# Tuning an antibody against a DUF3781 domain-containing protein

The starting design is an antibody Fv modelled against a DUF3781 domain-containing protein from Bacillota.

Target: MSKQSVILELIRTHICYTPRVFQRINKKLAVNLSEVEIKDLVNHILIQPDEIKRCGKNYYIRSRKARIELTVNAGNYRLITASKYTEVDGF

Starting design: VH: QVQLQQSGPRLVRPSQTLSLTCAISGDSISNDNVDWNWIRQSPSRGLEWLGYTYYSSKWHNDYAVSVKSRITVNPDTSRNQFTLQLNSVTPEDTALYYCARETILLYFDYWGQGTLVTVSS VL: QSALTQPASVSGSPGQSITISCTGTSSDVKQLDDVSWYQQHPDKAPKVLLYYFNRRRSGVSSRFSGSKSGNTASLTISGLQAEDQADYHCSSLDSNQQTVFGGGTKLTVL

This is the structural model for those sequences.
């Protein structure tokens, strides 16, 4: 297993949510998803993300398909937020 | 409540340009977490995705390979609508045309009423 | 030629279960993690039933369920009812992140 595959598996198996994160995600993404739908979106992104990067105390996980970046605490795997991600390509 | 209302001509002659408009109510065309799509349906081809426009810092487009040389999808923020232009049509472009909103969950949740366009001389 | 293949028609009697397949026929549509299923009644736009191959849209009956195995996604309708008579379409993203639809399946309830 690659180092990124191990990290991804840890995130997938341990990711957790606080009640407030669902409202924050809906606000940040300007959507009106249920808790189940937000978990479905997050789990789908974690199947095959395009990039996982650790910066400080957080993992940043990007999906080009969903155009979303997830922020997950690397110590306790709490989902912190989800925000818009746009690839910068100049065109 | 999001609603998509289509308008445009129903008869187009071969070699001309097919133009359709989709007006949006209950959402903004600049909503950067959805994509604004055109899809057509015919008995011989079923549902066929044609292309989309979406806003993310700027306007972006993508088009199906089969029509890429002939298609343009344009947003109009002042009227909260988007258009389909399909150039150089042939009878094979005869179809029921839909506009549709695509969610971040990657499905089409709101569709226009459909416009049956006949390409015939 | 769609990159997703569905049977042209299926039929069943009220109360039975039926399954509609959606098979990826090219290297571009093999994973099927993002398959959606749509129901379309005559003269109406399609309505989404499932997304992410097996997740039900809110308000959709539990009689509709989804699965996948290999390069085939399946929609199963249990306890068939007369109102289930419709066309059914699958969709997926290809390797270029463009939407591809199956050819559609006409379900007849006998």
């Amino acid at each position: 297993m690659s180092k990124q595959s191990v990290i991804l598996e840890l995130i997938r198996t341990h990711i957790c949510y606080t009640p407030r994160v669902f409202q924050r995600i809906n606000k940040k993404l300007a959507v009106n998803l249920s808790e189940v739908e937000i978990k479905d979106l997050v789990n789908h992104i974690l199947i095959q993300p395009d990039e996982i990067k650790r910066c400080g105390k957080n993992y940043y996980i990007r999906s080009r398909k969903a155009r979303i970046e997830l922020t997950v605490n690397a110590g306790n795997y709490r989902l912190i937020t989800a925000s818009k991600y746009t690839e910068v390509d100049g065109f | 409540q999001v609603q998509l209302q289509q308008s445009g001509p129903r008869l187009v002659r071969p070699s001309q340009t097919l133009s359709l408009t989709c007006a949006i109510s209950g959402d903004s065309i600049s909503n950067d977490n959805v994509d604004w799509n055109w899809i057509r349906q015919s008995p011989s081809r079923g549902l066929e995705w044609l292309g989309y426009t979406y806003y993310s810092s700027k306007w972006h487009n993508d088009y199906a390979v089969s029509v890429k040389s002939r298609i343009t999808v344009n947003p109009d923020t002042s009227r909260n609508q988007f258009t389909l232009q399909l150039n150089s049509v042939t009878p094979e472009d005869t179809a029921l045309y839909y506009c549709a909103r695509e969610t971040i969950l990657l499905y089409f949740d709101y569709w226009g009423q459909g416009t049956l366009v006949t390409v015939s001389s | 030629q769609s990159a997703l293949t569905q049977p042209a028609s299926v039929s069943g009697s009220p109360g039975q279960s039926i399954t509609i397949s959606c098979t990826g026929t090219s290297s571009d549509v093999k994973q099927l993690d993002d398959v959606s299923w749509y129901q379309q009644h005559p003269d109406k736009a399609p309505k989404v039933l499932l997304y992410y191959f097996n997740r039900r849209r809110s308000g959709v009956s539990s009689r509709f369920s989804g699965s996948k195995s290999g390069n085939t996604a399946s929609l199963t309708i249990s306890g068939l009812q007369a109102e289930d008579q419709a066309d059914y379409h699958c969709s997926s993203l290809d390797s270029n992140q463009q939407t591809v639809f199956g050819g559609g399946t006409k379900l007849t309830v006998l």

Nothing here has been assayed: all structures and effects on binding are computed predictions. H: and L: mark the binder's heavy and light chains, and residues without a prefix belong to the target. Numbering runs sequentially along each chain, not by an antibody scheme.

In the third heavy-chain loop, H:Ile104 and H:Leu105 rest against Leu41 on a target helix. Next door, Asp40 forms a salt bridge with L:Arg55 and a hydrogen bond with L:Tyr51. Elsewhere, L:Asp34 pairs with Lys65 in a target loop, and H:Asp35 with Arg67 on a strand.

## 1. H:Ser56→Thr/L:Tyr51→Trp

After H:Ser56→Thr/L:Tyr51→Trp, the binder is predicted to bind far more loosely. Originally, the serine hydrogen-bonds to Thr86 and the framework tyrosine to Asp40. Tryptophan is bulkier and lacks the hydroxyl, but no reliable pose emerges to show which substitution does the harm. The starting design stays.

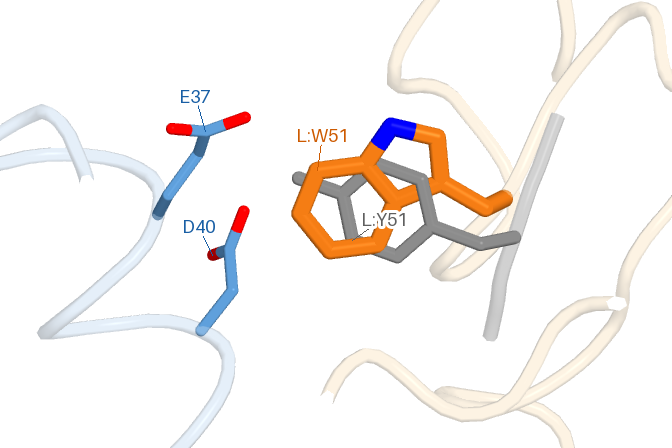
L:Tyr51→Trp near Glu37 and Asp40, with the old side chain gray, the new one orange and target residues blue. Each close-up shows one of several predicted models, with close polar atoms joined by dashes; some don't hold up in repeat predictions, and the text doesn't count them.

## 2. H:Tyr55→Gln/L:Arg55→Tyr

For this binder, H:Tyr55→Gln/L:Arg55→Tyr is predicted to hinder binding severely. H:Tyr55 has no stable target contact, whereas L:Arg55 pairs with Asp40, so the lost charge is the likelier cause. The model cannot place this variant with confidence, and it is dropped.

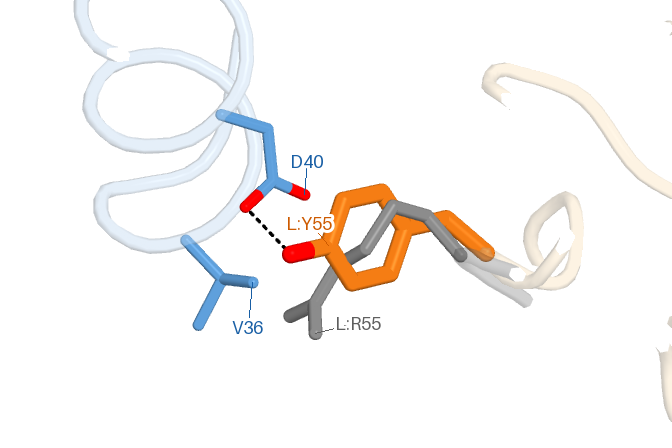
L:Arg55→Tyr beside Val36 and Asp40.

## 3. H:Asp35→Ser/L:Asp34→Val

Applying H:Asp35→Ser/L:Asp34→Val yields a looser predicted binder. Neutral side chains replace the acidic partners of Arg67 and Lys65. Lost charge pairing is a plausible explanation, though the pose is too uncertain to confirm it. Both aspartates stay.

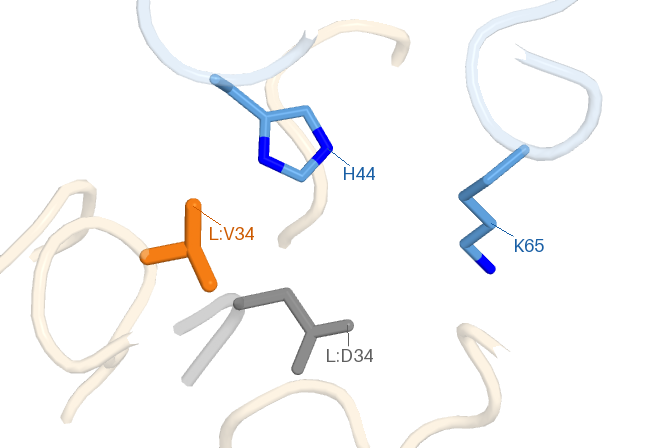
L:Asp34→Val near His44 and Lys65.

## 4. H:Ile104→Thr/L:Asp34→Leu

The complex bearing H:Ile104→Thr/L:Asp34→Leu is expected to be much looser than the starting one. Threonine offers less hydrophobic surface to Leu33 and Leu41, and leucine cannot form a salt bridge with Lys65. Either could matter, and there is no dependable pose to inspect. Neither is kept.

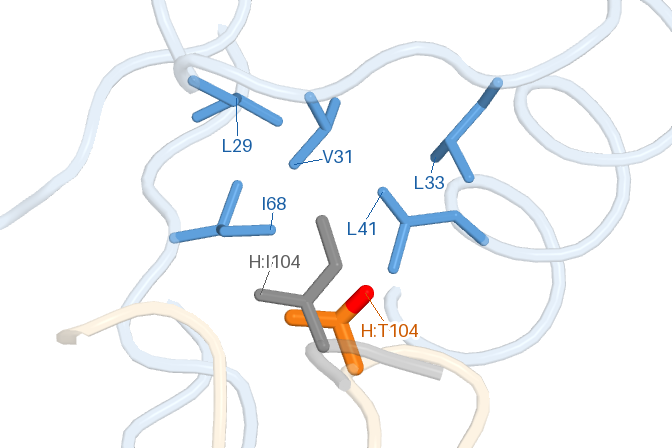
H:Ile104→Thr among Leu29, Val31, Leu33, Leu41 and Ile68.

## 5. H:Ser56→Leu/H:Lys58→Arg

The bottom line on H:Ser56→Leu/H:Lys58→Arg is little change in predicted binding. Leucine trades the hydrogen bond to Thr86 for packing against Arg67, Lys84 and Thr86, perhaps an even exchange. Neither lysine nor arginine at H:58 holds a lasting contact. The starting design remains the best so far.

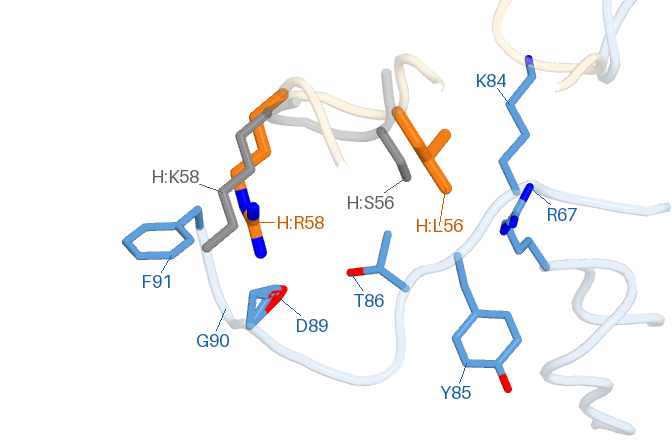
H:Ser56→Leu/H:Lys58→Arg with target residues including Arg67, Lys84 and Thr86.

## 6. L:Arg55→Tyr

According to the structural model, L:Arg55→Tyr sharply decreases binding. This isolates one half of variant 2 and shows that it suffices for a large loss. The pose is again uncertain, but a neutral ring probably cannot replace the salt bridge to Asp40. Arginine stays.

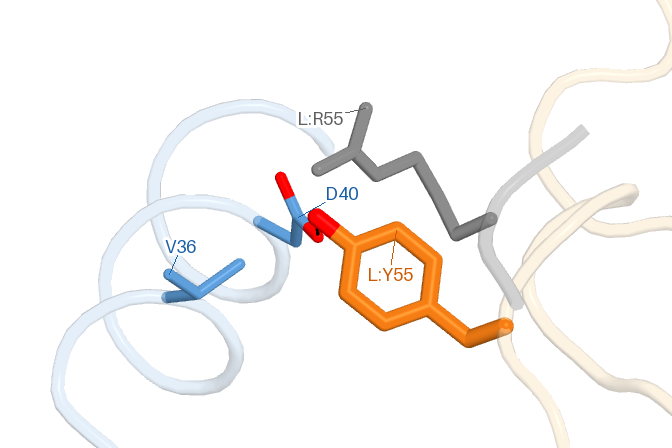
L:Arg55→Tyr with Val36 and Asp40.

## 7. H:Leu106→Phe

After H:Leu106→Phe, the binder is predicted to bind more tightly. Leucine touches Lys65, while the larger ring also reaches His44 and Ala66, plausibly filling the space better.

The pose shifts as well. Lys65 leaves L:Asp34 to pair with H:Asp35 and H:Glu102, and L:Tyr51 loses its hydrogen bond to Asp40. One substitution can thus reorganize contacts on both chains. This becomes the best design so far.

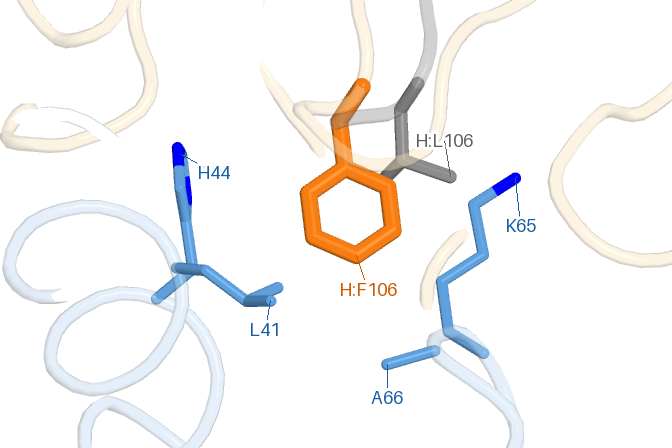
H:Leu106→Phe among Leu41, His44, Lys65 and Ala66.

## 8. H:Thr103→Asn/L:Asp33→Glu

For this binder, H:Thr103→Asn/L:Asp33→Glu helps predicted binding. Glutamate keeps aspartate's contact with Ile47 and, being one carbon longer, reaches Arg12 for a salt bridge. H:103 makes no steady contact before or after, so the bridge is the likelier explanation, though it is not tested alone. Both substitutions carry forward.

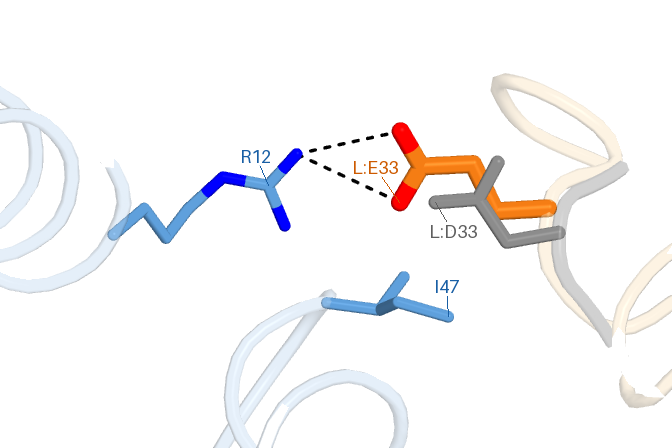
L:Asp33→Glu beside Arg12 and Ile47.

## 9. H:Ser57→His/H:Leu105→Lys

Applying H:Ser57→His/H:Leu105→Lys yields a far looser binder in the model. H:57 only grazes the target in either form. Lysine gains a salt bridge to Glu37 but gives up leucine's packing against Leu41, while H:Ile104 loses Leu33 and L:Glu33 loses its bridge to Arg12. The new charge pair apparently cannot repay these losses, and the variant is discarded.

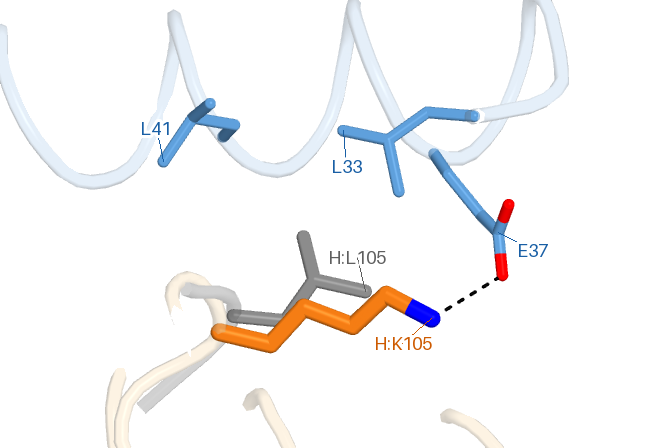
H:Leu105→Lys near Leu33, Glu37 and Leu41.

## 10. H:Ser56→Gly

The complex bearing H:Ser56→Gly is expected to be about as tight as with the best design so far. Serine now leans on Arg67, and glycine gives up that contact. Together with variant 5, this suggests a tolerant position. Serine is retained.

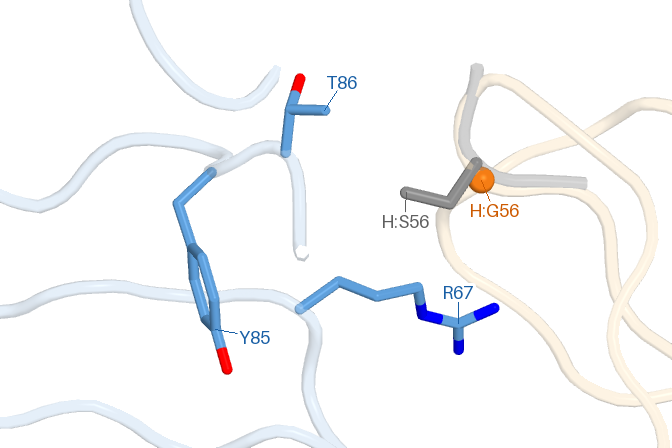
H:Ser56→Gly near Arg67, Tyr85 and Thr86.

## 11. H:Glu102→Asp

The bottom line on H:Glu102→Asp is poorer predicted binding. The charge is unchanged, but the shorter side chain seems unable to reach Lys65. That lysine also loses its bridge to H:Asp35 and returns to L:Asp34. Even a conservative swap can disturb a charge network, and glutamate stays.

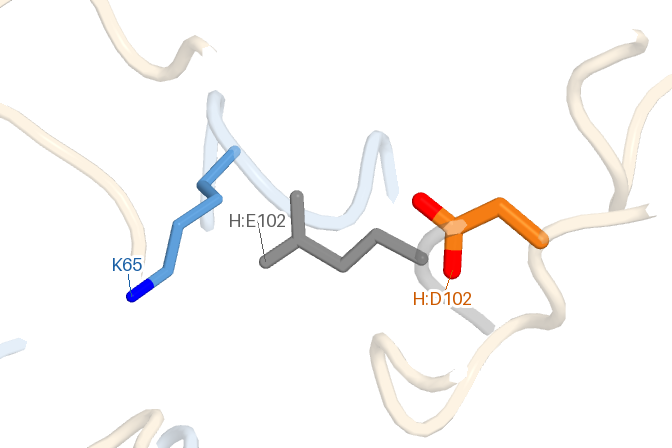
H:Glu102→Asp with Lys65.

## 12. H:Tyr54→Gln/L:Gln97→Asn

According to the structural model, H:Tyr54→Gln/L:Gln97→Asn increases binding. H:Gln54 preserves tyrosine's contact with Arg67 and adds a hydrogen bond to the Lys65 backbone. L:97 switches from touching Lys65 to hydrogen-bonding with the side chain and backbone of Gln48, which the L:Asp94 backbone also engages. Either amide may contribute, and both carry forward.

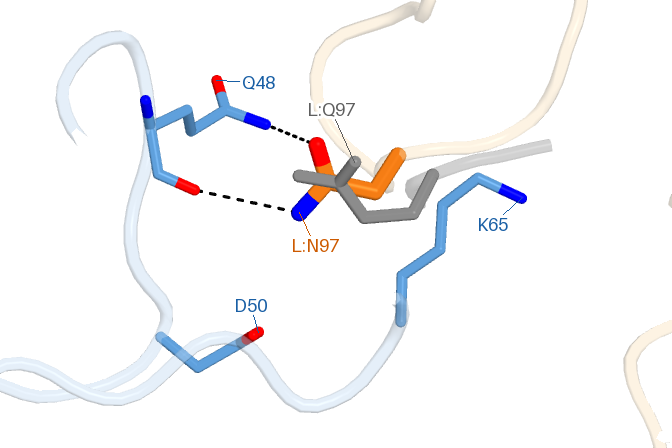
L:Gln97→Asn near Gln48, Asp50 and Lys65.

## 13. H:Asp35→His/H:Gln54→Tyr

After H:Asp35→His/H:Gln54→Tyr, the binder is predicted to bind much as before. Histidine gives up the salt bridges to Lys65 and Arg67, instead resting against Lys65 and hydrogen-bonding to its backbone. The restored tyrosine loses glutamine's bond to that same backbone. Gains and losses may cancel, and the pair is not adopted.

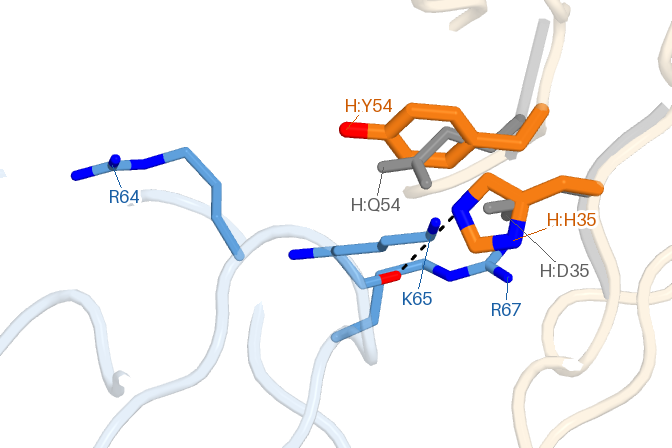
H:Asp35→His/H:Gln54→Tyr beside Arg64, Lys65 and Arg67.

## 14. H:Gln54→Glu/L:Arg55→Asn

For this binder, H:Gln54→Glu/L:Arg55→Asn greatly hinders predicted binding. Glutamate exchanges the Lys65 backbone bond for a salt bridge to Arg67. Asparagine hydrogen-bonds to Asp40 but loses arginine's salt bridge and its contact with Val36. Variant 6 makes the missing arginine the main suspect, although glutamate may share the blame. Both are rejected.

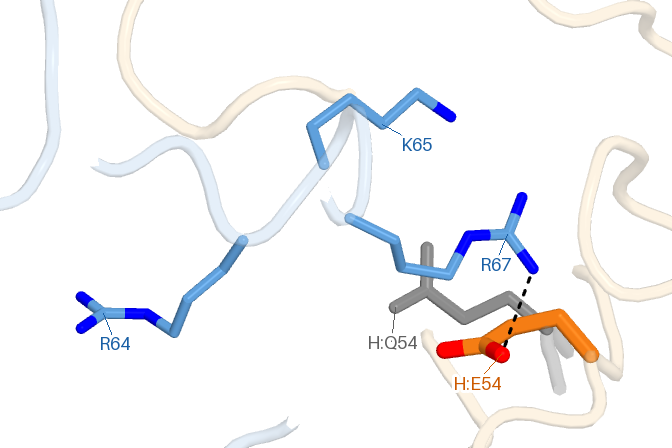
H:Gln54→Glu near Arg64, Lys65 and Arg67.

## 15. H:Asp35→His/H:His60→Tyr

Applying H:Asp35→His/H:His60→Tyr yields a tighter predicted binder. H:His35 again replaces salt bridges with packing and a backbone hydrogen bond at Lys65. H:Tyr60 lies against Arg67, whereas the old histidine merely brushes Glu87. Hydrogen bonds from the heavy-chain backbone to Arg67 are lost.

Unlike variant 13, this one keeps H:Gln54 and adds H:Tyr60, so the gain cannot be assigned to H:His35 alone. Both substitutions carry forward.

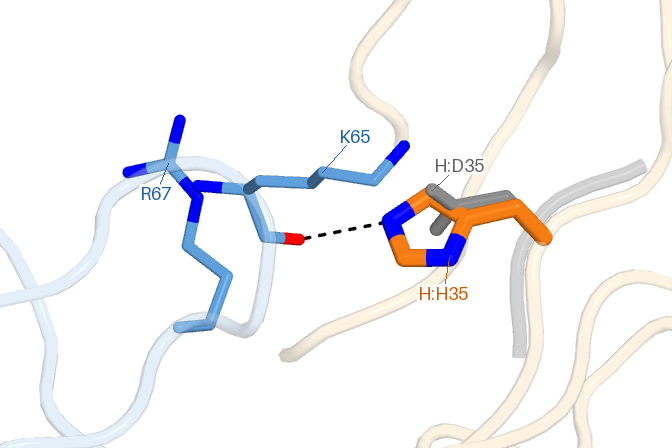
H:Asp35→His beside Lys65 and Arg67.

## 16. L:Asp34→Val

The complex bearing L:Asp34→Val is expected to be about as tight as with the best design so far. Valine keeps the contact with His44 but not Ile47, and L:Glu33 loses its bridge to Arg12. In contrast to variant 3, the aspartate being replaced no longer pairs with Lys65, which may explain the tolerance. Valine is not adopted.

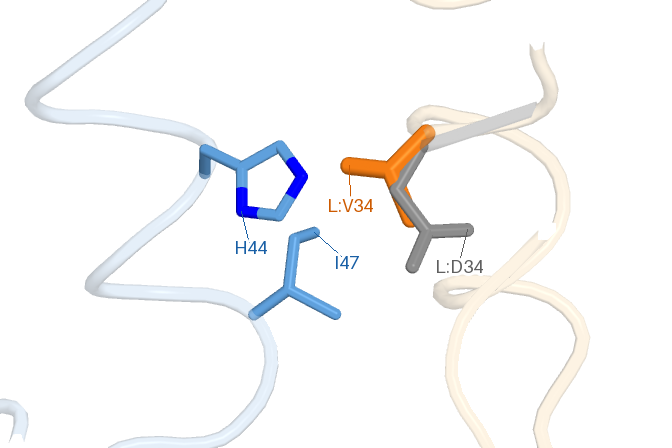
L:Asp34→Val near His44 and Ile47.

## 17. L:Lys30→Arg/L:Asp34→Arg

The bottom line on L:Lys30→Arg/L:Asp34→Arg is essentially unaffected binding in the model. L:Arg30 just skims Ile47, where lysine has no stable contact. L:Arg34 touches His44 and Ile47 as aspartate does, suggesting that charge matters little here in this pose. Neither is kept.

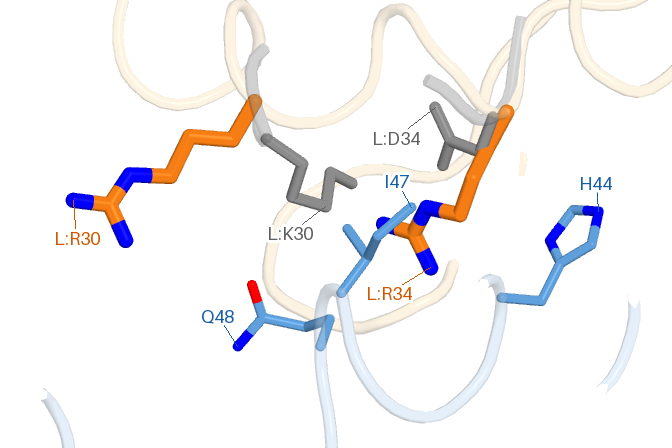
L:Lys30→Arg/L:Asp34→Arg near His44, Ile47 and Gln48.

## The final design and what the target wants

The overall best is variant 15: VH: QVQLQQSGPRLVRPSQTLSLTCAISGDSISNDNVHWNWIRQSPSRGLEWLGYTQYSSKWYNDYAVSVKSRITVNPDTSRNQFTLQLNSVTPEDTALYYCARENILFYFDYWGQGTLVTVSS VL: QSALTQPASVSGSPGQSITISCTGTSSDVKQLEDVSWYQQHPDKAPKVLLYYFNRRRSGVSSRFSGSKSGNTASLTISGLQAEDQADYHCSSLDSNNQTVFGGGTKLTVL

It carries H:Asp35→His/H:Tyr54→Gln/H:His60→Tyr/H:Thr103→Asn/H:Leu106→Phe and L:Asp33→Glu/L:Gln97→Asn. Its predicted binding is far better than the starting design's, and its interface is modelled with confidence.

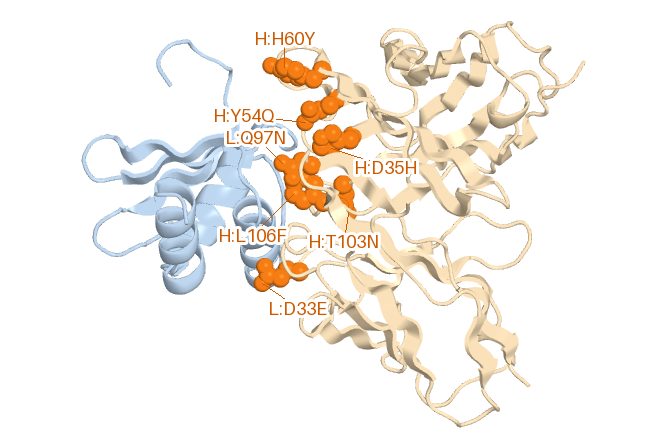
The final complex, with the target pale blue, the binder pale orange and side chains that differ from the start as orange spheres.

The predictions favor a hydrophobic third heavy-chain loop, with H:Ile104 and H:Leu105 against Leu41 and an aromatic ring at H:106 meeting His44, Lys65 and Ala66. They also favor long charged side chains at L:55, where arginine pairs with Asp40, and at H:102, where glutamate reaches Lys65.

Paired substitutions give less direct support to hydrogen-bonding side chains at H:35 and H:54 for the Lys65 backbone, tyrosine at H:60 for Arg67, asparagine at L:97 for Gln48, and glutamate at L:33 near Arg12. H:56 appears tolerant, as does L:34 once Lys65 pairs with the heavy chain.

The predictions argue against replacing L:Arg55 with a neutral residue, shortening H:Glu102 and, less certainly, putting tryptophan at L:51 or polar side chains at H:104 and H:105, even when a new salt bridge is on offer.